Student: The target is Asp/Glu/hydantoin racemase from Proteiniclasticum, and the binder is an antibody Fv with a heavy and a light chain, each numbered straight through from its first residue.
Target: MIAVIAGTPTDTQMGVDLLKKYGRTSRGYFVSKTPMEQSLLQVVYPEKLENLVRQVMTEAKTQGAEVLYVYCNSLAAAVDLKKLAEELSLPLITPLMVYEKMGARYQALGVIAANNQSTHGIERAIQTENPAVHVIGTGMLKLVNAVEERLKPEEILSRYQVEALLGFYQNAGCEAVILGCTHFSYFYDALCKCSPLPVIDPGYEMMRMLP
Starting template: VH: QVQLQESGPGLVAPSQSLSITCTVSGFSLSIDDVNWVRQPPGKGLEWLGMITHKGFTRYNSALKSRLSISKDNSKSQVFLKMNSLHTDDTARYYCARLERDFPAYWGQGTTVTVSS VL: DIVLTQSPASLSASVGETVTITCRASGNIKNYFAWYQQKQGKSPQLLVYYASNLADGVPSRFSGSGSGTQYSLKINSLQPDDFGSYYCQHNYGLPTFGGGTKLEIK

Computed backbone of the complex, before any changes:
């Protein structure tokens, strides 16, 4: 059984649905009830967040999980998930693994994420083995809000000029752009149709790594 | 059953262009990525490039200026084009579908000889 | 680009023997690593993915191990069908293959 772990019920269900789209069954486990609660845990109560993640992972193992699929960029950045997965002797797949791989593959990358804290964390993950990789990060919380409001993907891209942003990345020398927020899978297909450079969805890349 | 089959010209003159078609069945090009790999006679495997499920490409850096990969999802076909052929480009050419990030399903390959 | 150095380049062994083939990476490849078998005149076949997982239908006498920059393929109790060439590959950065190991009957 694949355990999808995310910060909120919404993010968790998006991960379960992504895997189902590709014929993989999974069970969802969430750490907090809202994005605000998750943000508070990350900034103010990091020890409490680690304990909650350990508890969620332990529950997943008890219910028959054979692999941990962490469908949350901010959670993967805030908690030492490798340590917790080793304690449980469970295979672990995280967005950070995708970022490290992209840093080995590209010399310059654009990153769109929910906020600048996330872009910083993703930049550091990209640069783990390759510090010279150039990263241009853009935090756009309004994209997350638009996805949660269920605006049409094409309307989101036009309203927030995402295609123009990708043009900027290309002109600045970026070879690809990473969707550094799991909410952005919502407009991934639409963005690929108009993007001048490769678009990387960590959720899809993580899915390809499942046993 | 997942299957890939390469079809190429066999013999090509130096400085000309090579075109190979990979016809696939049992999977969708809108879901899965395809790699191209070649093998010169008596030598090892060389990765040439790939095309993603979304149509984005990456190429071997040494060959990038001469390679073009494209596809037609509705025909279940992937195309490899290589320009400015040298005799060193003589090889068996394979297309392969990735599974778990690695080429797992391979075509039988097609031999291309570049000879003057 | 990460270079894979595969050794030995060739190896002679008898049916029933145990052999080990090694592959060294010029940088850490984080277990994004695979082994292939290629029998004469045939296409490569995936044996091992993510350093240690056997591909579907691969006999348990094959095993992969290693991490970081050092990886090995072990073949216990060689069978006649195991002779051929073996290649390592990484997919951490730009994919590359090792130079190959030719396994021949002694």

Tutor: One caution applies throughout: the structures are computed, and the binding changes come from a model's scoring of those predicted interfaces, not from any measurement.

Student: The first design has two mutations, heavy His53 to Arg in CDR-H2 and light Tyr50 to Gln in CDR-L2. His53 hydrogen-bonds to target Tyr188 and packs against target Tyr204, while Tyr50 rests on target Met209. True or false: this variant is predicted to bind less tightly than the template does.

Tutor: False; predicted binding is roughly equal, so the template stays. Arg53 hydrogen-bonds to target Tyr22, Tyr188 and Tyr204, but Gln50 has no steady contact. Elsewhere, light Lys30 loses its salt bridge with target Glu129, and heavy Arg100 leaves target Pro211. The gains and losses may simply offset each other.

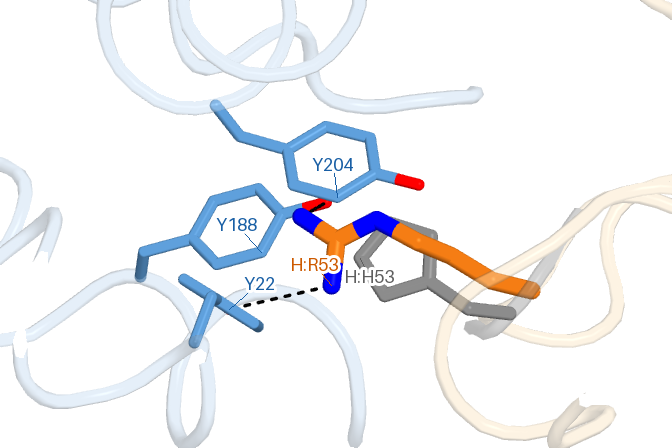
Heavy His53 to Arg beside target Tyr22, Tyr188 and Tyr204, with the old side chain in gray, the new one in orange and the target's residues in blue. In every panel, a dashed line is a polar contact in that particular model; the text follows the consensus of the predictions, so the two can differ.

Student: Next, on the same template, heavy His53 to Phe comes with heavy Arg100 to Ile. Arg100 is in CDR-H3 and packs on target Pro211. Does this variant outperform the template in predicted binding?

Tutor: No, the two are predicted to perform alike, and the template is unchanged. Phe53 gives up the hydrogen bond to target Tyr188 but lies against target Tyr22, Tyr188, Tyr204 and Arg208. Ile100 still packs on target Pro211. Broad aromatic contact at 53 may make up for the lost hydrogen bond.

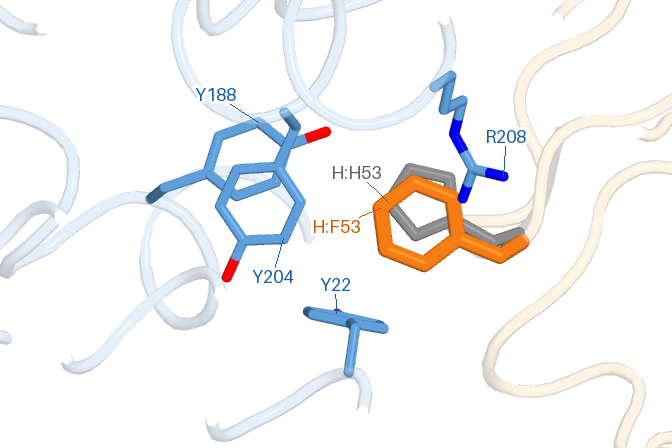
Heavy His53 to Phe, shown with target Tyr22, Tyr188, Tyr204 and Arg208.

Student: Now heavy His53 to Tyr, paired with heavy Leu98 to Gly. Leu98 is in CDR-H3 and only grazes target Arg208. After these mutations, how well is the binder expected to bind?

Tutor: Probably less well than before, so the template is kept. Yet Tyr53 keeps the hydrogen bond to target Tyr188 and packs on both Tyr188 and Tyr204, and heavy Arg100 gains a hydrogen bond to the backbone of target Leu210. Gly98 touches nothing steadily. The contacts don't explain the drop. Glycine may leave the loop too flexible, but the pair can't be separated.

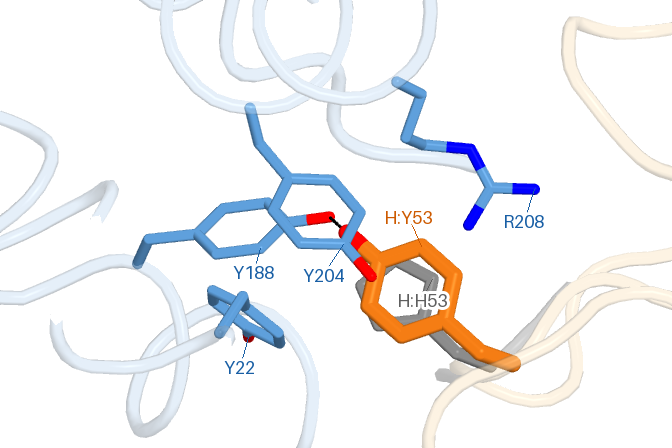
Heavy His53 to Tyr, shown with target Tyr22, Tyr188, Tyr204 and Arg208.

Student: The following design changes heavy Arg100 to Phe and light Tyr49 to Asn. Arg100 packs on target Pro211; Tyr49 is a framework residue with no steady target contact. Do these mutations strengthen or weaken the modelled complex?

Tutor: They weaken it, by a large predicted margin, and the template holds. Phe100 packs on target Leu210 as well as Pro211, and Asn49 still touches nothing, so the contacts give no reason for the loss. One possibility is that Tyr49 helps support the light chain's shape from within.

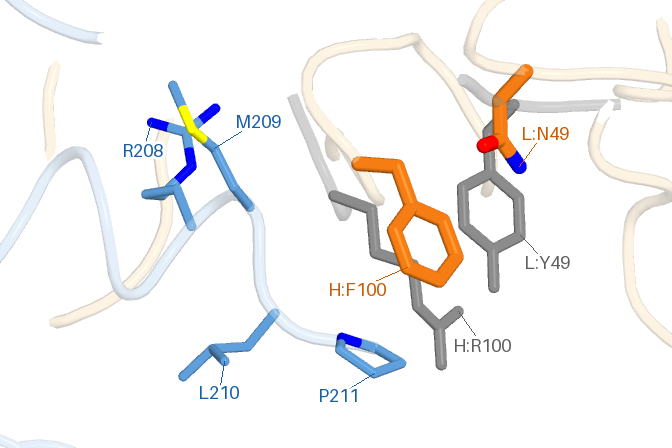
Heavy Arg100 to Phe and light Tyr49 to Asn, shown with target Arg208, Met209, Leu210 and Pro211.

Student: Then heavy His53 to Val with light Tyr92 to Gln. Tyr92, in CDR-L3, packs on target Glu100, Lys101 and Ala104, and His53 has the contacts you described. What is the expected affinity change?

Tutor: A large decrease, so the template stays. The model can't place this variant reliably on the target, which leaves no new contacts to read. Both mutations remove a ring that touches the target, and that shared loss may matter, though neither can be blamed alone.

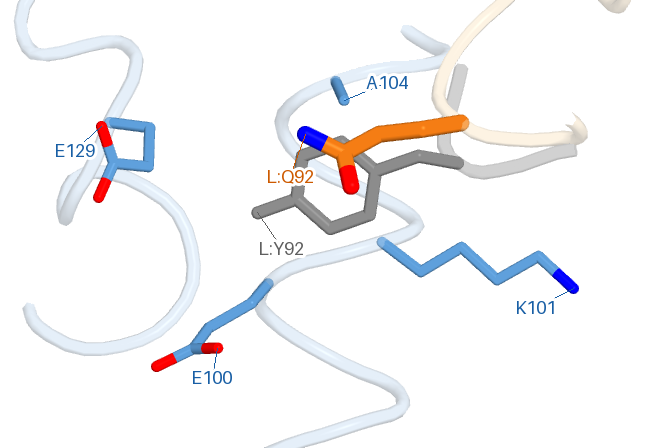
Light Tyr92 to Gln, laid onto the earlier design's pose, near target Glu100, Lys101, Ala104 and Glu129.

Student: Next come heavy Phe56 to Trp and light Lys30 to Asn. Phe56, in CDR-H2, packs on target Cys192, Leu197 and Pro198. Lys30, in CDR-L1, forms salt bridges with target Glu100 and Glu129. True or false: this variant is predicted to bind less tightly than the template.

Tutor: True, and much less tightly; the template is retained. The binder shifts on the target. Trp56 now packs on target Ser195, Pro196, Leu197 and Pro198, while Asn30 hydrogen-bonds to Glu129, including its backbone. Asn carries no charge, so losing the attraction to two acidic residues may contribute, but the bulkier Trp changed too.

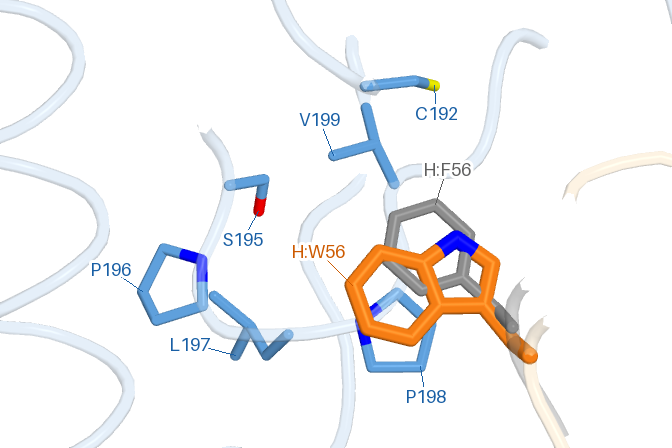
Heavy Phe56 to Trp, shown with target Cys192, Ser195, Pro196, Leu197, Pro198 and Val199.

Student: Here is a single mutation, heavy Lys54 to Thr in CDR-H2. Lys54 forms a salt bridge with target Asp189 and packs on target Tyr188 and Cys192. Does the variant outperform the template in the predictions?

Tutor: No, it underperforms badly, and the template doesn't change. No trustworthy placement emerges for it. With nothing else altered, the predicted loss belongs to this position. Thr is shorter and uncharged, so it can't replace the salt bridge with Asp189, which is the likely reason.

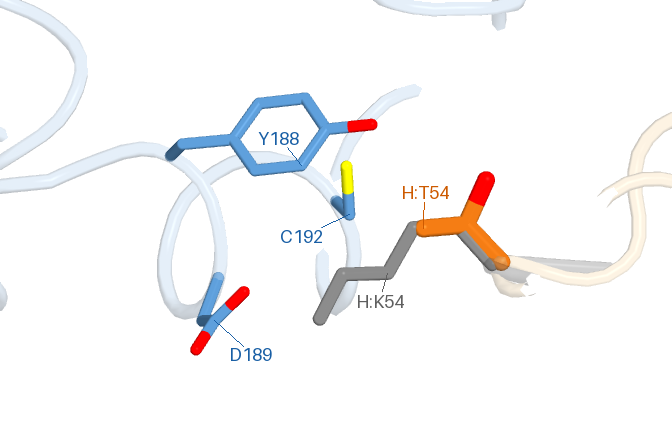
Heavy Lys54 to Thr, shown with target Tyr188, Asp189 and Cys192.

Student: Now heavy Asp101 to Gln in CDR-H3, with light Gly93 to Leu in CDR-L3. Asp101 has a salt bridge with target Lys101, though it also lies near the like-charged target Glu205. Gly93 just brushes target Ala104 and Arg105. How well is this binder expected to bind?

Tutor: Probably far less well than before, so the template remains. Again the predicted pose is too uncertain to interpret. Gln is neutral and can't keep the salt bridge with target Lys101, a plausible cause, but the bulk added at light 93 may also hurt.

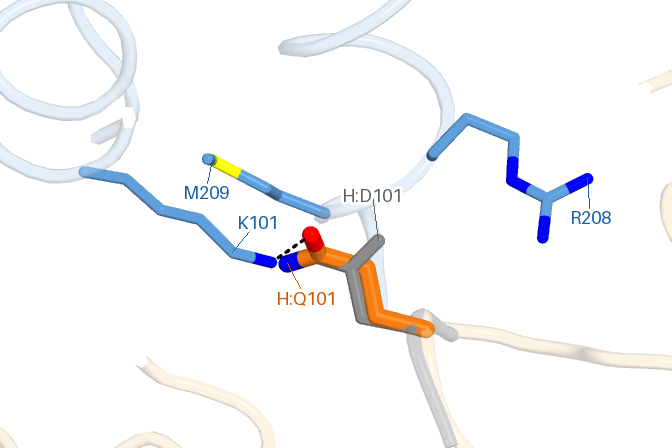
Heavy Asp101 to Gln, shown with target Lys101, Arg208 and Met209.

Student: The next design makes heavy Phe56 to Ile and heavy Asp101 to Glu. The template's Phe56 packs on target Cys192, Leu197 and Pro198, and Asp101 pairs with target Lys101. Do these mutations strengthen or weaken the predicted complex?

Tutor: They weaken it greatly, and the template carries on. There is no dependable pose here either. Glu keeps the negative charge, so charge alone doesn't rescue this pair. Ile's lack of an aromatic ring or Glu's extra length could be at fault, and the design can't say which.

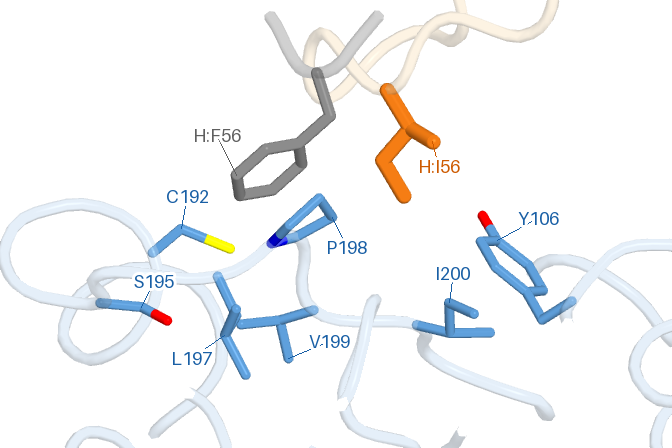
Heavy Phe56 to Ile, shown with target Tyr106, Cys192, Ser195, Leu197, Pro198, Val199 and Ile200.

Student: Next, heavy Asp32 to Tyr in CDR-H1 and heavy Arg58 to Ser in CDR-H2. Asp32 scarcely meets target Tyr204. Arg58 packs on target Arg105 despite their like charges. What is the expected affinity change?

Tutor: An increase, so this design, with Tyr32 and Ser58, becomes the template. Neither new residue has a steady target contact, so the contacts don't explain the gain, and nothing here shows which mutation is responsible.

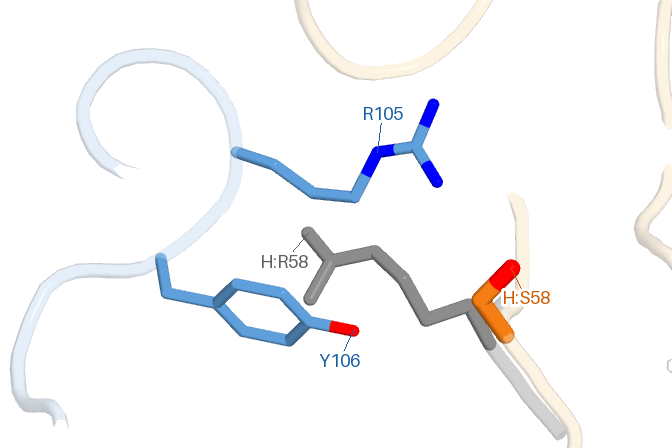
Heavy Arg58 to Ser, shown with target Arg105 and Tyr106.

Student: On that new template, heavy Phe102 to Trp is made alone. Phe102 is in CDR-H3 but has no steady contact with the target. True or false: the variant is predicted to bind less tightly than the template.

Tutor: False; it is predicted to bind more tightly, and it becomes the template. Trp102 doesn't touch the target either, so any benefit must be indirect. The larger aromatic side chain may steady CDR-H3 from behind.

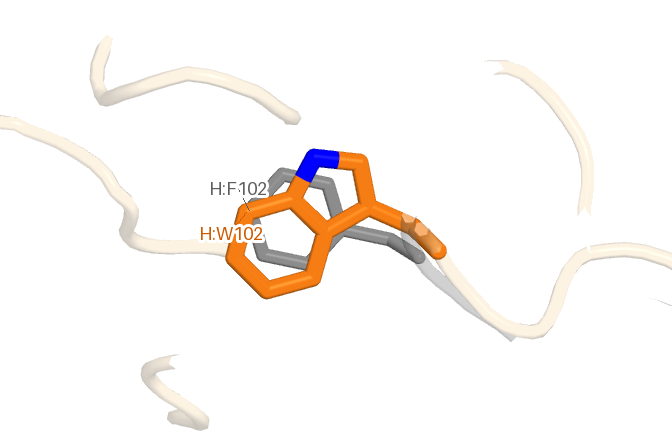
Heavy Phe102 to Trp, with no target residue close enough to be drawn.

Student: With Trp102 in place, heavy Phe56 to Leu is combined with light Tyr92 to Arg. Phe56 still packs on target Cys192, Leu197 and Pro198, and Tyr92 now packs on target Lys101 and Ala104. Does this variant outperform the template in predicted binding?

Tutor: No, it falls far short, and the template with Trp102 stays. The pose shifts. Leu56 meets target Tyr106, Pro198 and Ile200, and Arg92 forms a salt bridge with target Glu129. Meanwhile, heavy His53 loses its hydrogen bond to target Tyr204, and heavy Lys54 loses its packing on target Cys192. The new salt bridge apparently can't make up for losing two aromatic side chains.

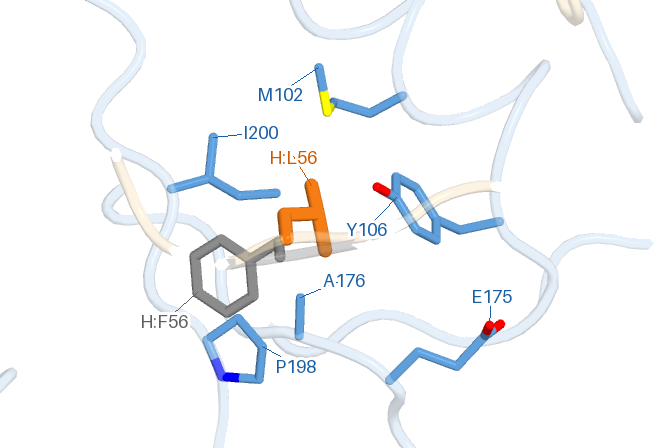
Heavy Phe56 to Leu, with the old binder laid onto the new pose, near target Met102, Tyr106, Glu175, Ala176, Pro198 and Ile200.

Student: Now heavy Ser58 to Arg, which restores the original residue, together with heavy Leu98 to Asp. Ser58 barely reaches target Arg105, and Leu98 barely reaches target Arg208. After these mutations, how well is the binder expected to bind?

Tutor: Probably better than before, so this design becomes the template. Arg58 packs on target Arg105 again, like charges and all, and Asp98 still only skims target Arg208. Heavy Ile31 gains a backbone hydrogen bond to target Tyr204, and heavy His53 gains a hydrogen bond to target Tyr188, while heavy Arg100 lets go of target Pro211. A negative charge near Arg208 may help, but the pair leaves that open.

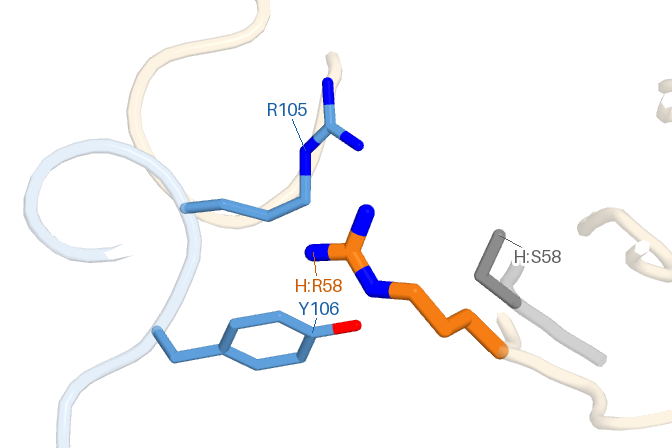
Heavy Ser58 to Arg, shown with target Arg105 and Tyr106.

Student: From there, heavy Asp98 to Ala is joined by light Tyr92 to Phe. Asp98 lightly touches target Arg208. Tyr92 packs on target Ala104 and hydrogen-bonds to the backbone of target Glu129. Do these mutations strengthen or weaken the modelled complex?

Tutor: They weaken it, so the template with Asp98 and Tyr92 stands. Phe92 packs on target Glu100, Lys101 and Ala104, and its backbone hydrogen-bonds to target Arg105, but Ala98 touches nothing steadily. Phe lacks tyrosine's hydroxyl, so losing the hydrogen bond to Glu129 may count, as may losing Asp98's charge.

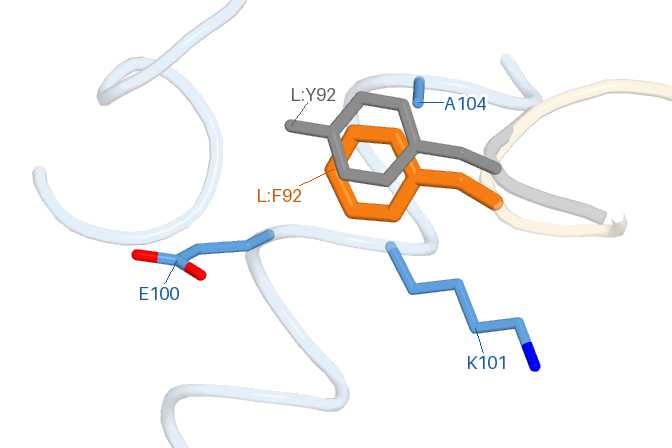
Light Tyr92 to Phe, with the old binder laid onto the new pose, near target Glu100, Lys101 and Ala104.

Student: Which design is the overall best, then?

Tutor: The one with heavy Tyr32, Asp98 and Trp102, and with Arg58 back as it began. It is predicted to bind far better than the starting design.
Final design: VH: QVQLQESGPGLVAPSQSLSITCTVSGFSLSIYDVNWVRQPPGKGLEWLGMITHKGFTRYNSALKSRLSISKDNSKSQVFLKMNSLHTDDTARYYCARDERDWPAYWGQGTTVTVSS VL: DIVLTQSPASLSASVGETVTITCRASGNIKNYFAWYQQKQGKSPQLLVYYASNLADGVPSRFSGSGSGTQYSLKINSLQPDDFGSYYCQHNYGLPTFGGGTKLEIK

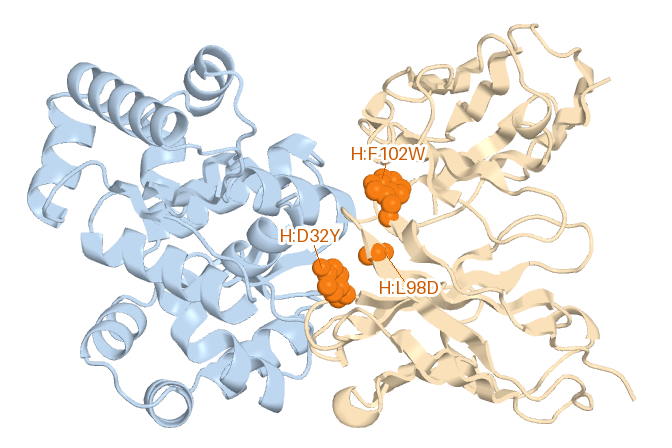
The whole final complex, with the target in pale blue, the binder in pale orange and the side chains that differ from the start as orange spheres.

Student: So what does this target want from a binder?

Tutor: The predictions favor a positive, long side chain at heavy 54, facing target Asp189; that is the clearest lesson, because Lys54 was changed alone. They also favor Phe at heavy 56 against target Cys192, Leu197 and Pro198. Trp, Ile and Leu all fare far worse there, though always with a partner mutation.

Student: And the other contact positions?

Tutor: Heavy 101 seems to want Asp, near target Lys101 and Arg105, since both Gln and Glu appear in much weaker pairs. Light 92 seems to want Tyr, since Gln, Arg and Phe all appear in weaker ones. Light Lys30 suits the acidic patch at target Glu100 and Glu129, though its one replacement came with another change. Heavy 53 is more forgiving: His, Arg and Phe look comparable beside target Tyr188 and Tyr204, while the Tyr and Val results are clouded by their partners.

Student: What about residues away from the contacts?

Tutor: Trp at heavy 102 is favored on its own evidence, without touching the target. Asp at heavy 98 and Tyr at heavy 32 are promising but unproven, as each arrived in a pair. Heavy 58 is unresolved, because Ser and Arg each appear in an improved design. What to avoid is neutralizing Lys54 and, more tentatively, replacing the ring at heavy 56 or light 92, or altering Asp101.